The target is a lipid A biosynthesis N-terminal domain-containing protein from Bacteroidota, or possibly one domain of it.

Target sequence: MDLLFQIFGWVGAFGLLTAFYLNSTKKIDASSKAYQWINFICAILLTINAFHINSYPFIIINVFWAGVALQSIFRLYKNPETSD

Starting minibinder: QSSSSLSEKKAVARFLIEVLKHLLEKLLEKLVEAMESGDEEKTQKTLQAAAAAAQAIQQGEYYLEEYGDDEDDVEFVVAGLEFTVEVAEEELQ

Predicted starting complex, target first:
């Protein structure tokens, strides 16, 4: 059981760090749907991990940025010409 | 007071993003140290902090570009950036 939650933390964090690296090297744009979906999904995984480690600060942080990513996803679907 | 206040808040946000870039570098170094030490709890907390810093940098920059004309939205993202900085700094202690 603890291993599963640790895996969620690693996958979530690795996904965010990889997205950060790809964006920093200009291989993916923050206005892409894929980038925002990765950020959202990874933030959810990290929220689950934060609950497991009983850390209110990390729960708050991950929920906050998941909300930001979700807002961005909705904006990208409403403005499909910018998603290219 | 109005438009200059918005410009000042956006400058605070960009400063916090730069702070997070420096903190992320240190968190990644500490993550390697925590992994080598075998301290699972420290590794998980450092991993969380590094991921939060990376996400805050990227989403903070994007959010300012997309919502930077609204003072309430800028205040919203500044609060998230400030909290992320505080948590990241605490984890580096």

All structures and binding effects here were computed, not measured.

## Design 1

What happened to predicted binding with Q55N + Q58E + G80A was that it went down. On binder helix 2, N55 and E58 lost hydrogen bonds to the backbone of target N39 and F20, respectively. That may have outweighed the new packing of A80, on helix 3, against target F64 and W65.

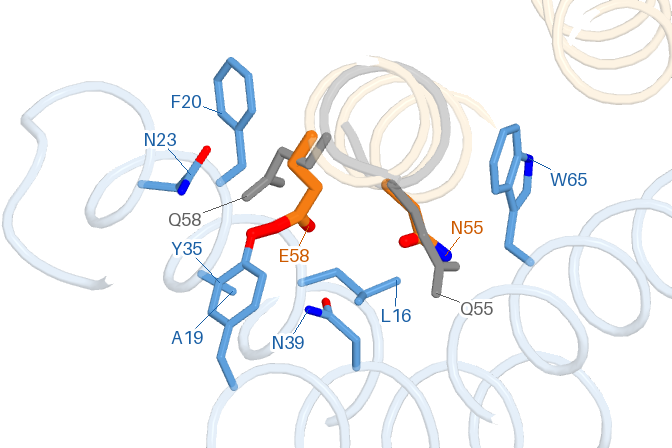
Q58E and Q55N near target F20, Y35 and N39, with old side chains gray, new ones orange and target residues blue. The close-ups each come from a single predicted structure, whose polar contacts are dashed; the text goes by what most predictions agree on, which may be fewer bonds.

## Design 2

Our model estimated that Q55Y + F83Y diminished binding. Y83, on helix 3, kept the same partners, while Y55 added contacts with target N39 and A43. Binder Q59 and V77 lost target N39 and W65, respectively, so the ring at 55 may have crowded its neighbors.

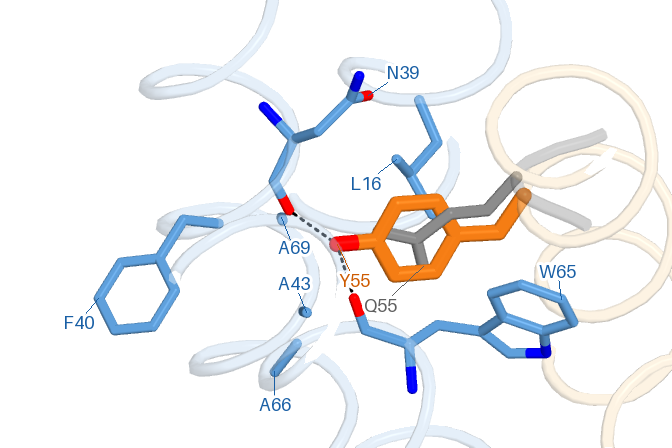
Q55Y among target L16, N39, A43 and W65.

## Design 3

Judged against the parent sequence, A52V + F76L conferred essentially no change in predicted binding. V52 reached target I61, while L76, on helix 3, kept target F64 but gave up V68. The hydrophobic gain and loss may have balanced.

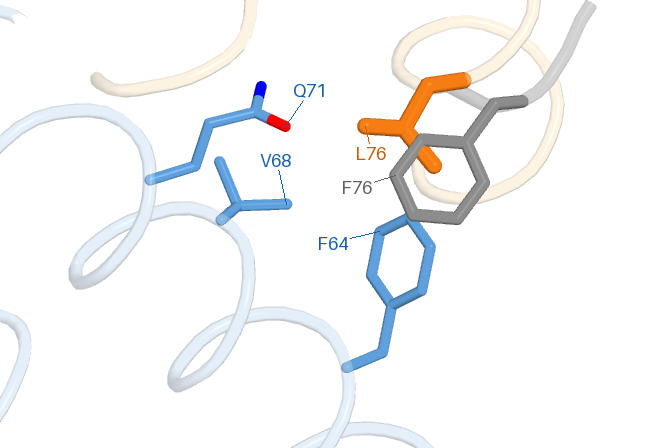
F76L beside target F64, V68 and Q71.

## Design 4

With L47K + A56F, predicted binding fell sharply. Both helix 2 positions gained contacts, so lost packing there wasn't the explanation. K47 put a charge against nonpolar target W10 and A13, and F56 put a ring where a methyl had met target W65. Either could have been costly.

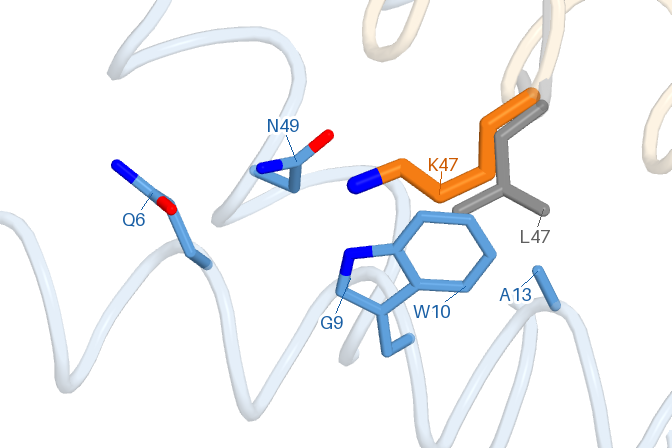
L47K near target G9, W10 and A13.

## Design 5

Our model estimated that A51G + Q55A + Q58N boosted binding, and this became the parent sequence. The shorter N58 kept its hydrogen bond to target Y35, traded the F20 backbone for that of L16, and added a bond to N39. A55 still touched target L16 and W65, while G51 only grazed target A13. Smaller side chains may have let helix 2 sit more snugly, though no mutation was tested alone.

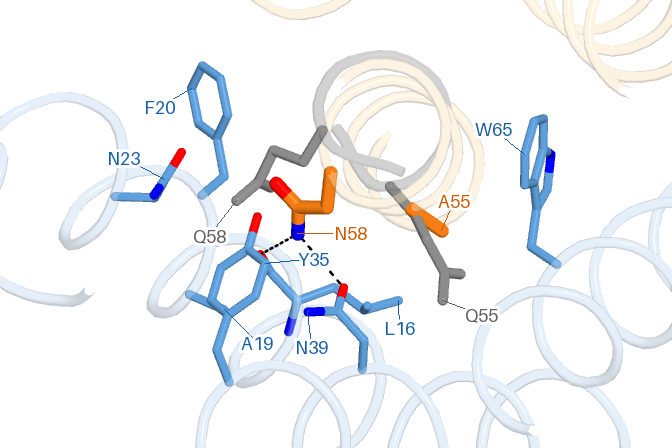
Q58N and Q55A with target L16, Y35, N39 and W65.

## Design 6

Judged against the new parent, K45H + A50V conferred improved predicted binding, and both mutations were carried forward. On helix 2, K45 had only brushed target F58, whereas H45 rested against target I53. V50 engaged target L17, which binder L28 released. Better coverage of these hydrophobic side chains is a plausible reason.

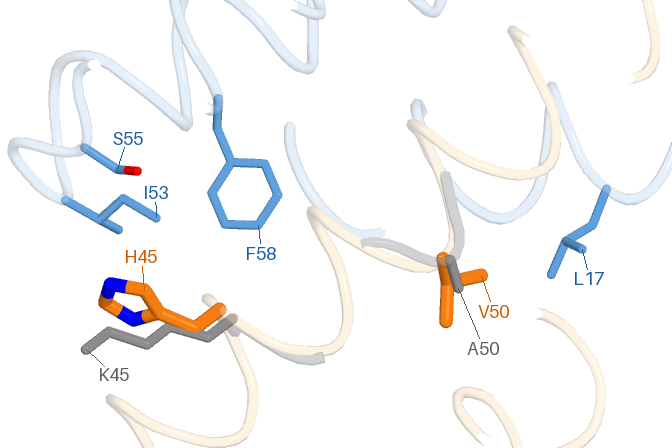
K45H and A50V with target L17, I53 and F58.

## Design 7

What happened to predicted binding with A54T + E66N + V77I was that it roughly stayed put, so the parent was kept. T54 added target F20, N66 hydrogen-bonded to target S31, and I77 met target W65. Binder L24 and F83 lost target F20 and P57, respectively, perhaps cancelling the gains.

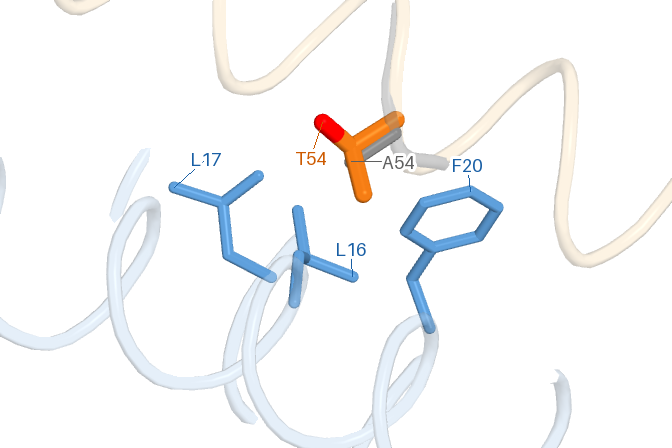
A54T next to target L16, L17 and F20.

## Design 8

Our model estimated that V77I + L81M left binding about the same. On helix 3, I77 made fuller contact with target W65, and M81 preserved leucine's contact with it. Extra hydrophobic bulk there apparently offered little.

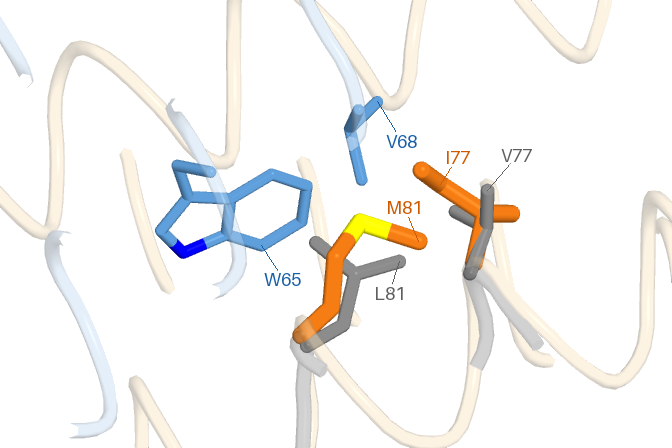
V77I and L81M beside target W65 and V68.

## Design 9

Relative to the parent sequence, E40Y + L47F + A54L conferred diminished predicted binding. Along helix 2, Y40 lost the hydrogen bond to target Q6, and F47 exchanged target A13 for N49. L54 reached target F20, but binder L24 and V50 both lost target L17, suggesting that added bulk displaced existing packing.

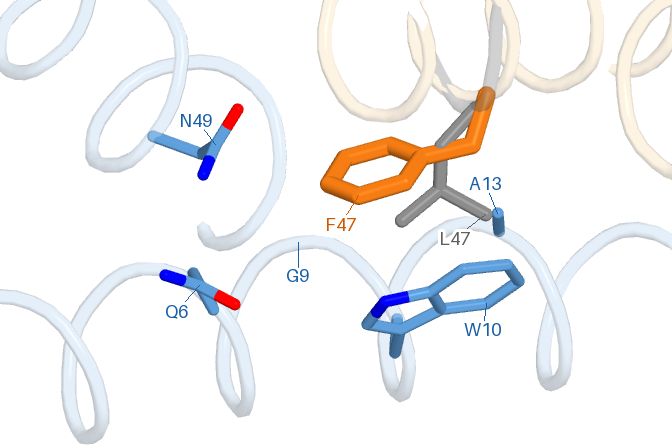
L47F among target G9, W10, A13 and N49.

## Design 10

With Q48M + L81Y, predicted binding went down a long way. Q48, on helix 2, had hydrogen-bonded to target N49, N62 and the L46 backbone, and methionine offered only packing in return. Y81 still touched target W65. The missing amide seemed the likelier cause, although the tyrosine could have contributed.

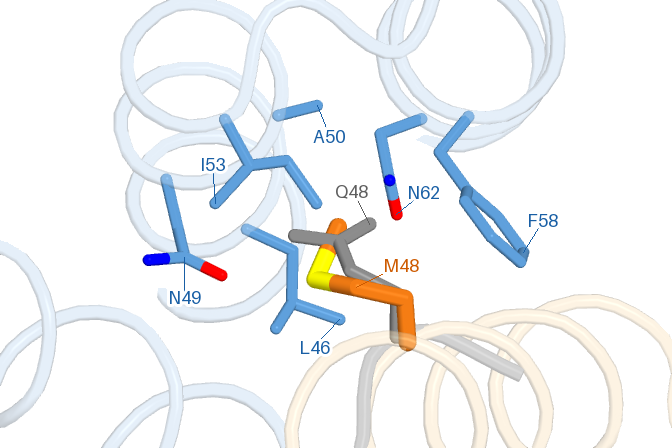
Q48M with target L46, N49, F58 and N62.

## Design 11

Our model estimated that L31F + A56E + Y62A greatly diminished binding. F31, on helix 1, added target F14, but A62 gave up the tyrosine's packing across target A30, S31, Q36 and S72. E56 hydrogen-bonded to target W65, possibly at the price of partly burying a charge.

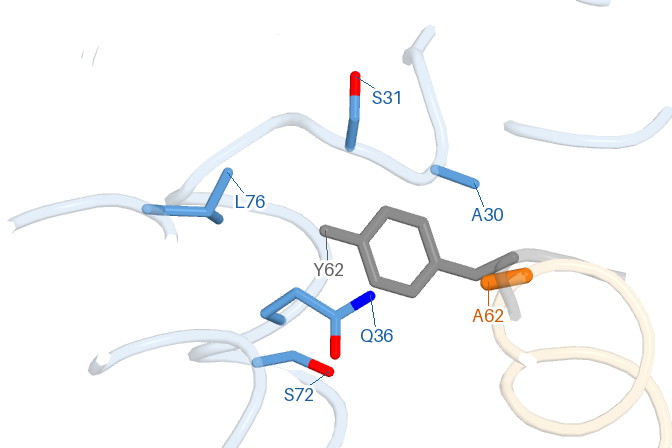
Y62A near target A30, S31, Q36 and S72.

## Design 12

Against the parent sequence, Q48F + Y63E + V87I conferred much weaker predicted binding. E63 gained a salt bridge to target R75, and I87 kept valine's partners. F48, however, lost the hydrogen bonds to target L46, N49 and N62, again suggesting that packing could not replace the glutamine's amide.

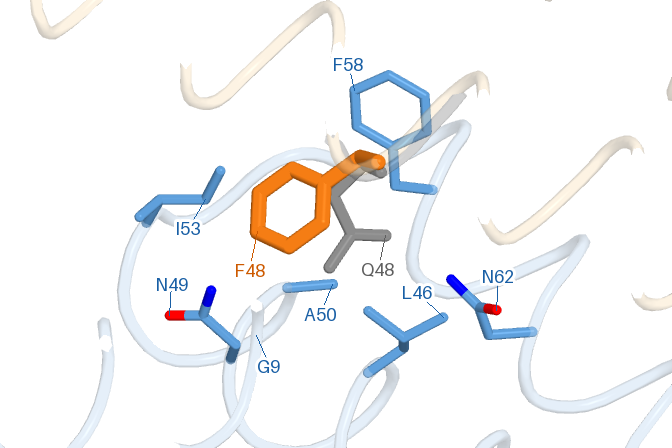
Q48F with target L46, N49, I53, F58 and N62.

## Design 13

What happened to predicted binding with L31R + E66P + F76N was that it dropped. R31 still met target W10, but polar N76 largely abandoned the hydrophobic patch at target F64 and V68. Position 66 had no lasting contact before or after, though proline could have strained helix 2.

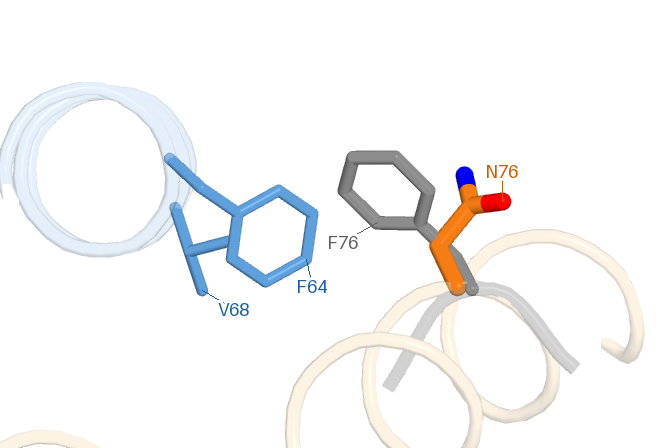
F76N beside target F64 and V68.

## Design 14

Our model estimated that E40D + A56V + F76E weakened binding severely. The shorter D40 no longer reached target Q6, and E76 lost nearly all contact with target F64 and V68. V56 stayed against target W65 while binder A55 lost it, which may reflect crowding.

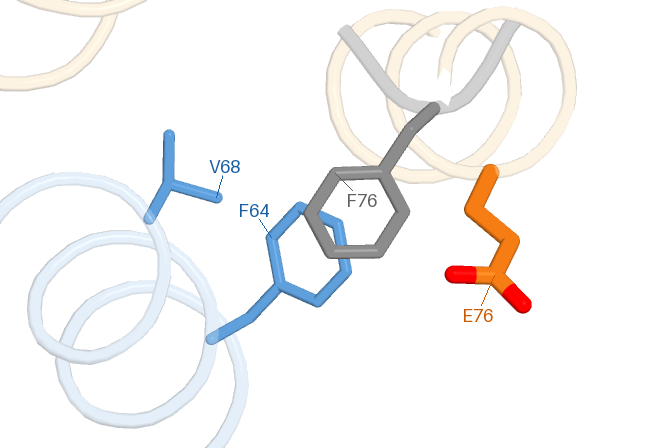
F76E beside target F64 and V68.

## Design 15

Judged against the parent sequence, N58R + V77I + E91R conferred diminished predicted binding. The long R58 hydrogen-bonded to target N23 and S24 instead of L16, Y35 and N39. I77 and R91 added packing from helix 3. Since V77I had appeared in neutral designs, suspicion fell on the arginines, especially R58.

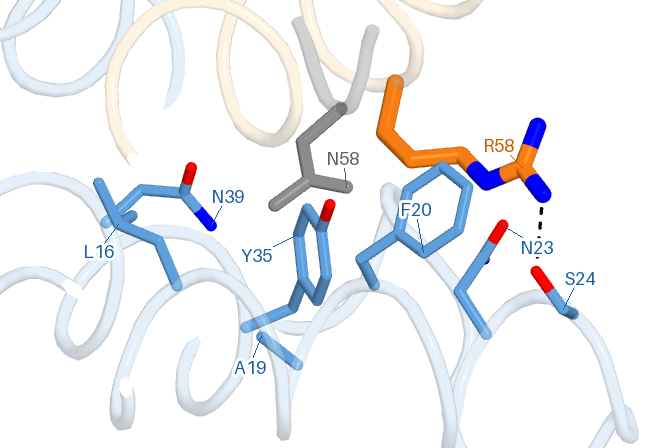
N58R among target F20, N23, S24, Y35 and N39.

## Design 16

With E40N + A55F, predicted binding went down. N40 lost the hydrogen bond to target Q6. F55 spread onto target N39, A43, N62, A66 and A69, but binder Q59 lost target V68 and S72. As with tyrosine, a ring here may have disturbed nearby contacts.

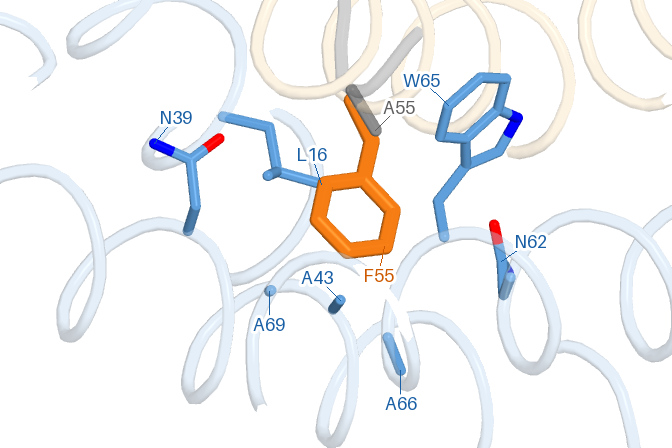
A55F among target L16, N39, A43, N62 and W65.

## Design 17

Our model estimated that Q44D + F76L did not appreciably change binding, and neither mutation was kept. On helix 2, D44 traded target Q6 and a hydrogen bond to N49 for contact with I53. L76 again held target F64, suggesting that a smaller hydrophobic residue sufficed.

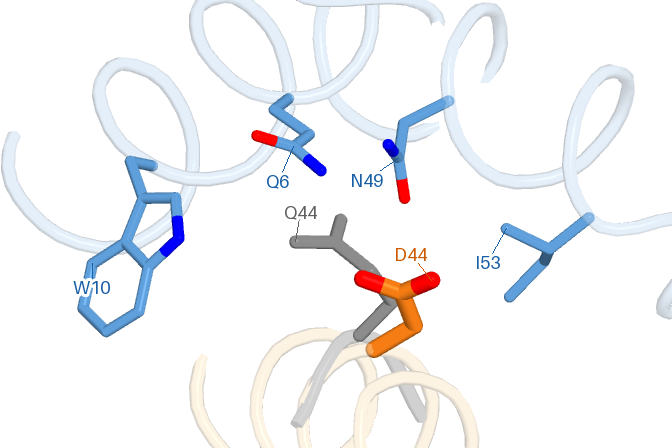
Q44D near target Q6, N49 and I53.

## Overall result

Design 6 was the best, carrying K45H + A50V + A51G + Q55A + Q58N. It was predicted to bind better than the starting sequence, with a confidently modelled interface.

Final sequence: QSSSSLSEKKAVARFLIEVLKHLLEKLLEKLVEAMESGDEEKTQHTLQAVGAAAAAINQGEYYLEEYGDDEDDVEFVVAGLEFTVEVAEEELQ

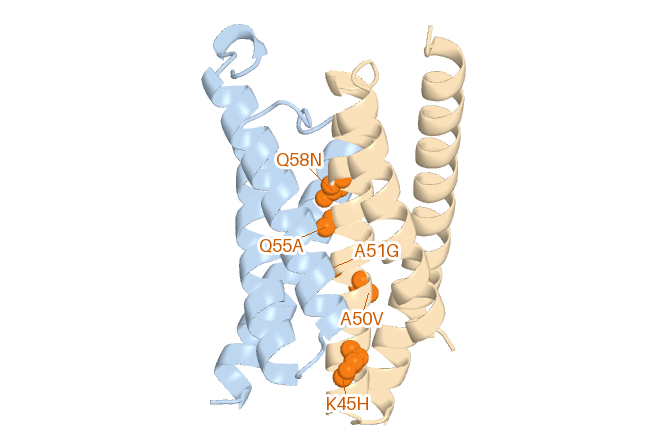
The final complex, with the target pale blue, the binder pale orange and side chains that differ from the start as orange spheres.

## What this target wants

The predictions favored a close-fitting helix 2 with well-placed amides: Q48 bonding to target L46, N49 and N62, and N58 to target L16, Y35 and N39. Between them, they favored small residues at 51, 55 and 56, with V50 against target L17 and, further along, H45 against target I53.

The best model also kept binder E40 on target Q6, L47 on target W10, and Y62 across the target A30–S31 loop. Helix 3 supplied hydrophobic cover, with phenylalanine or leucine at 76 against target F64, and F83 and V87 against target P57 and I61.

Mutations always came in groups, so these preferences are inferences. The predictions argued against hydrophobic replacements at 48, anything larger than alanine at 56, rings at 55, charges at 58 and polar residues at 76. Added contacts often failed to improve predicted binding when existing ones were lost in exchange.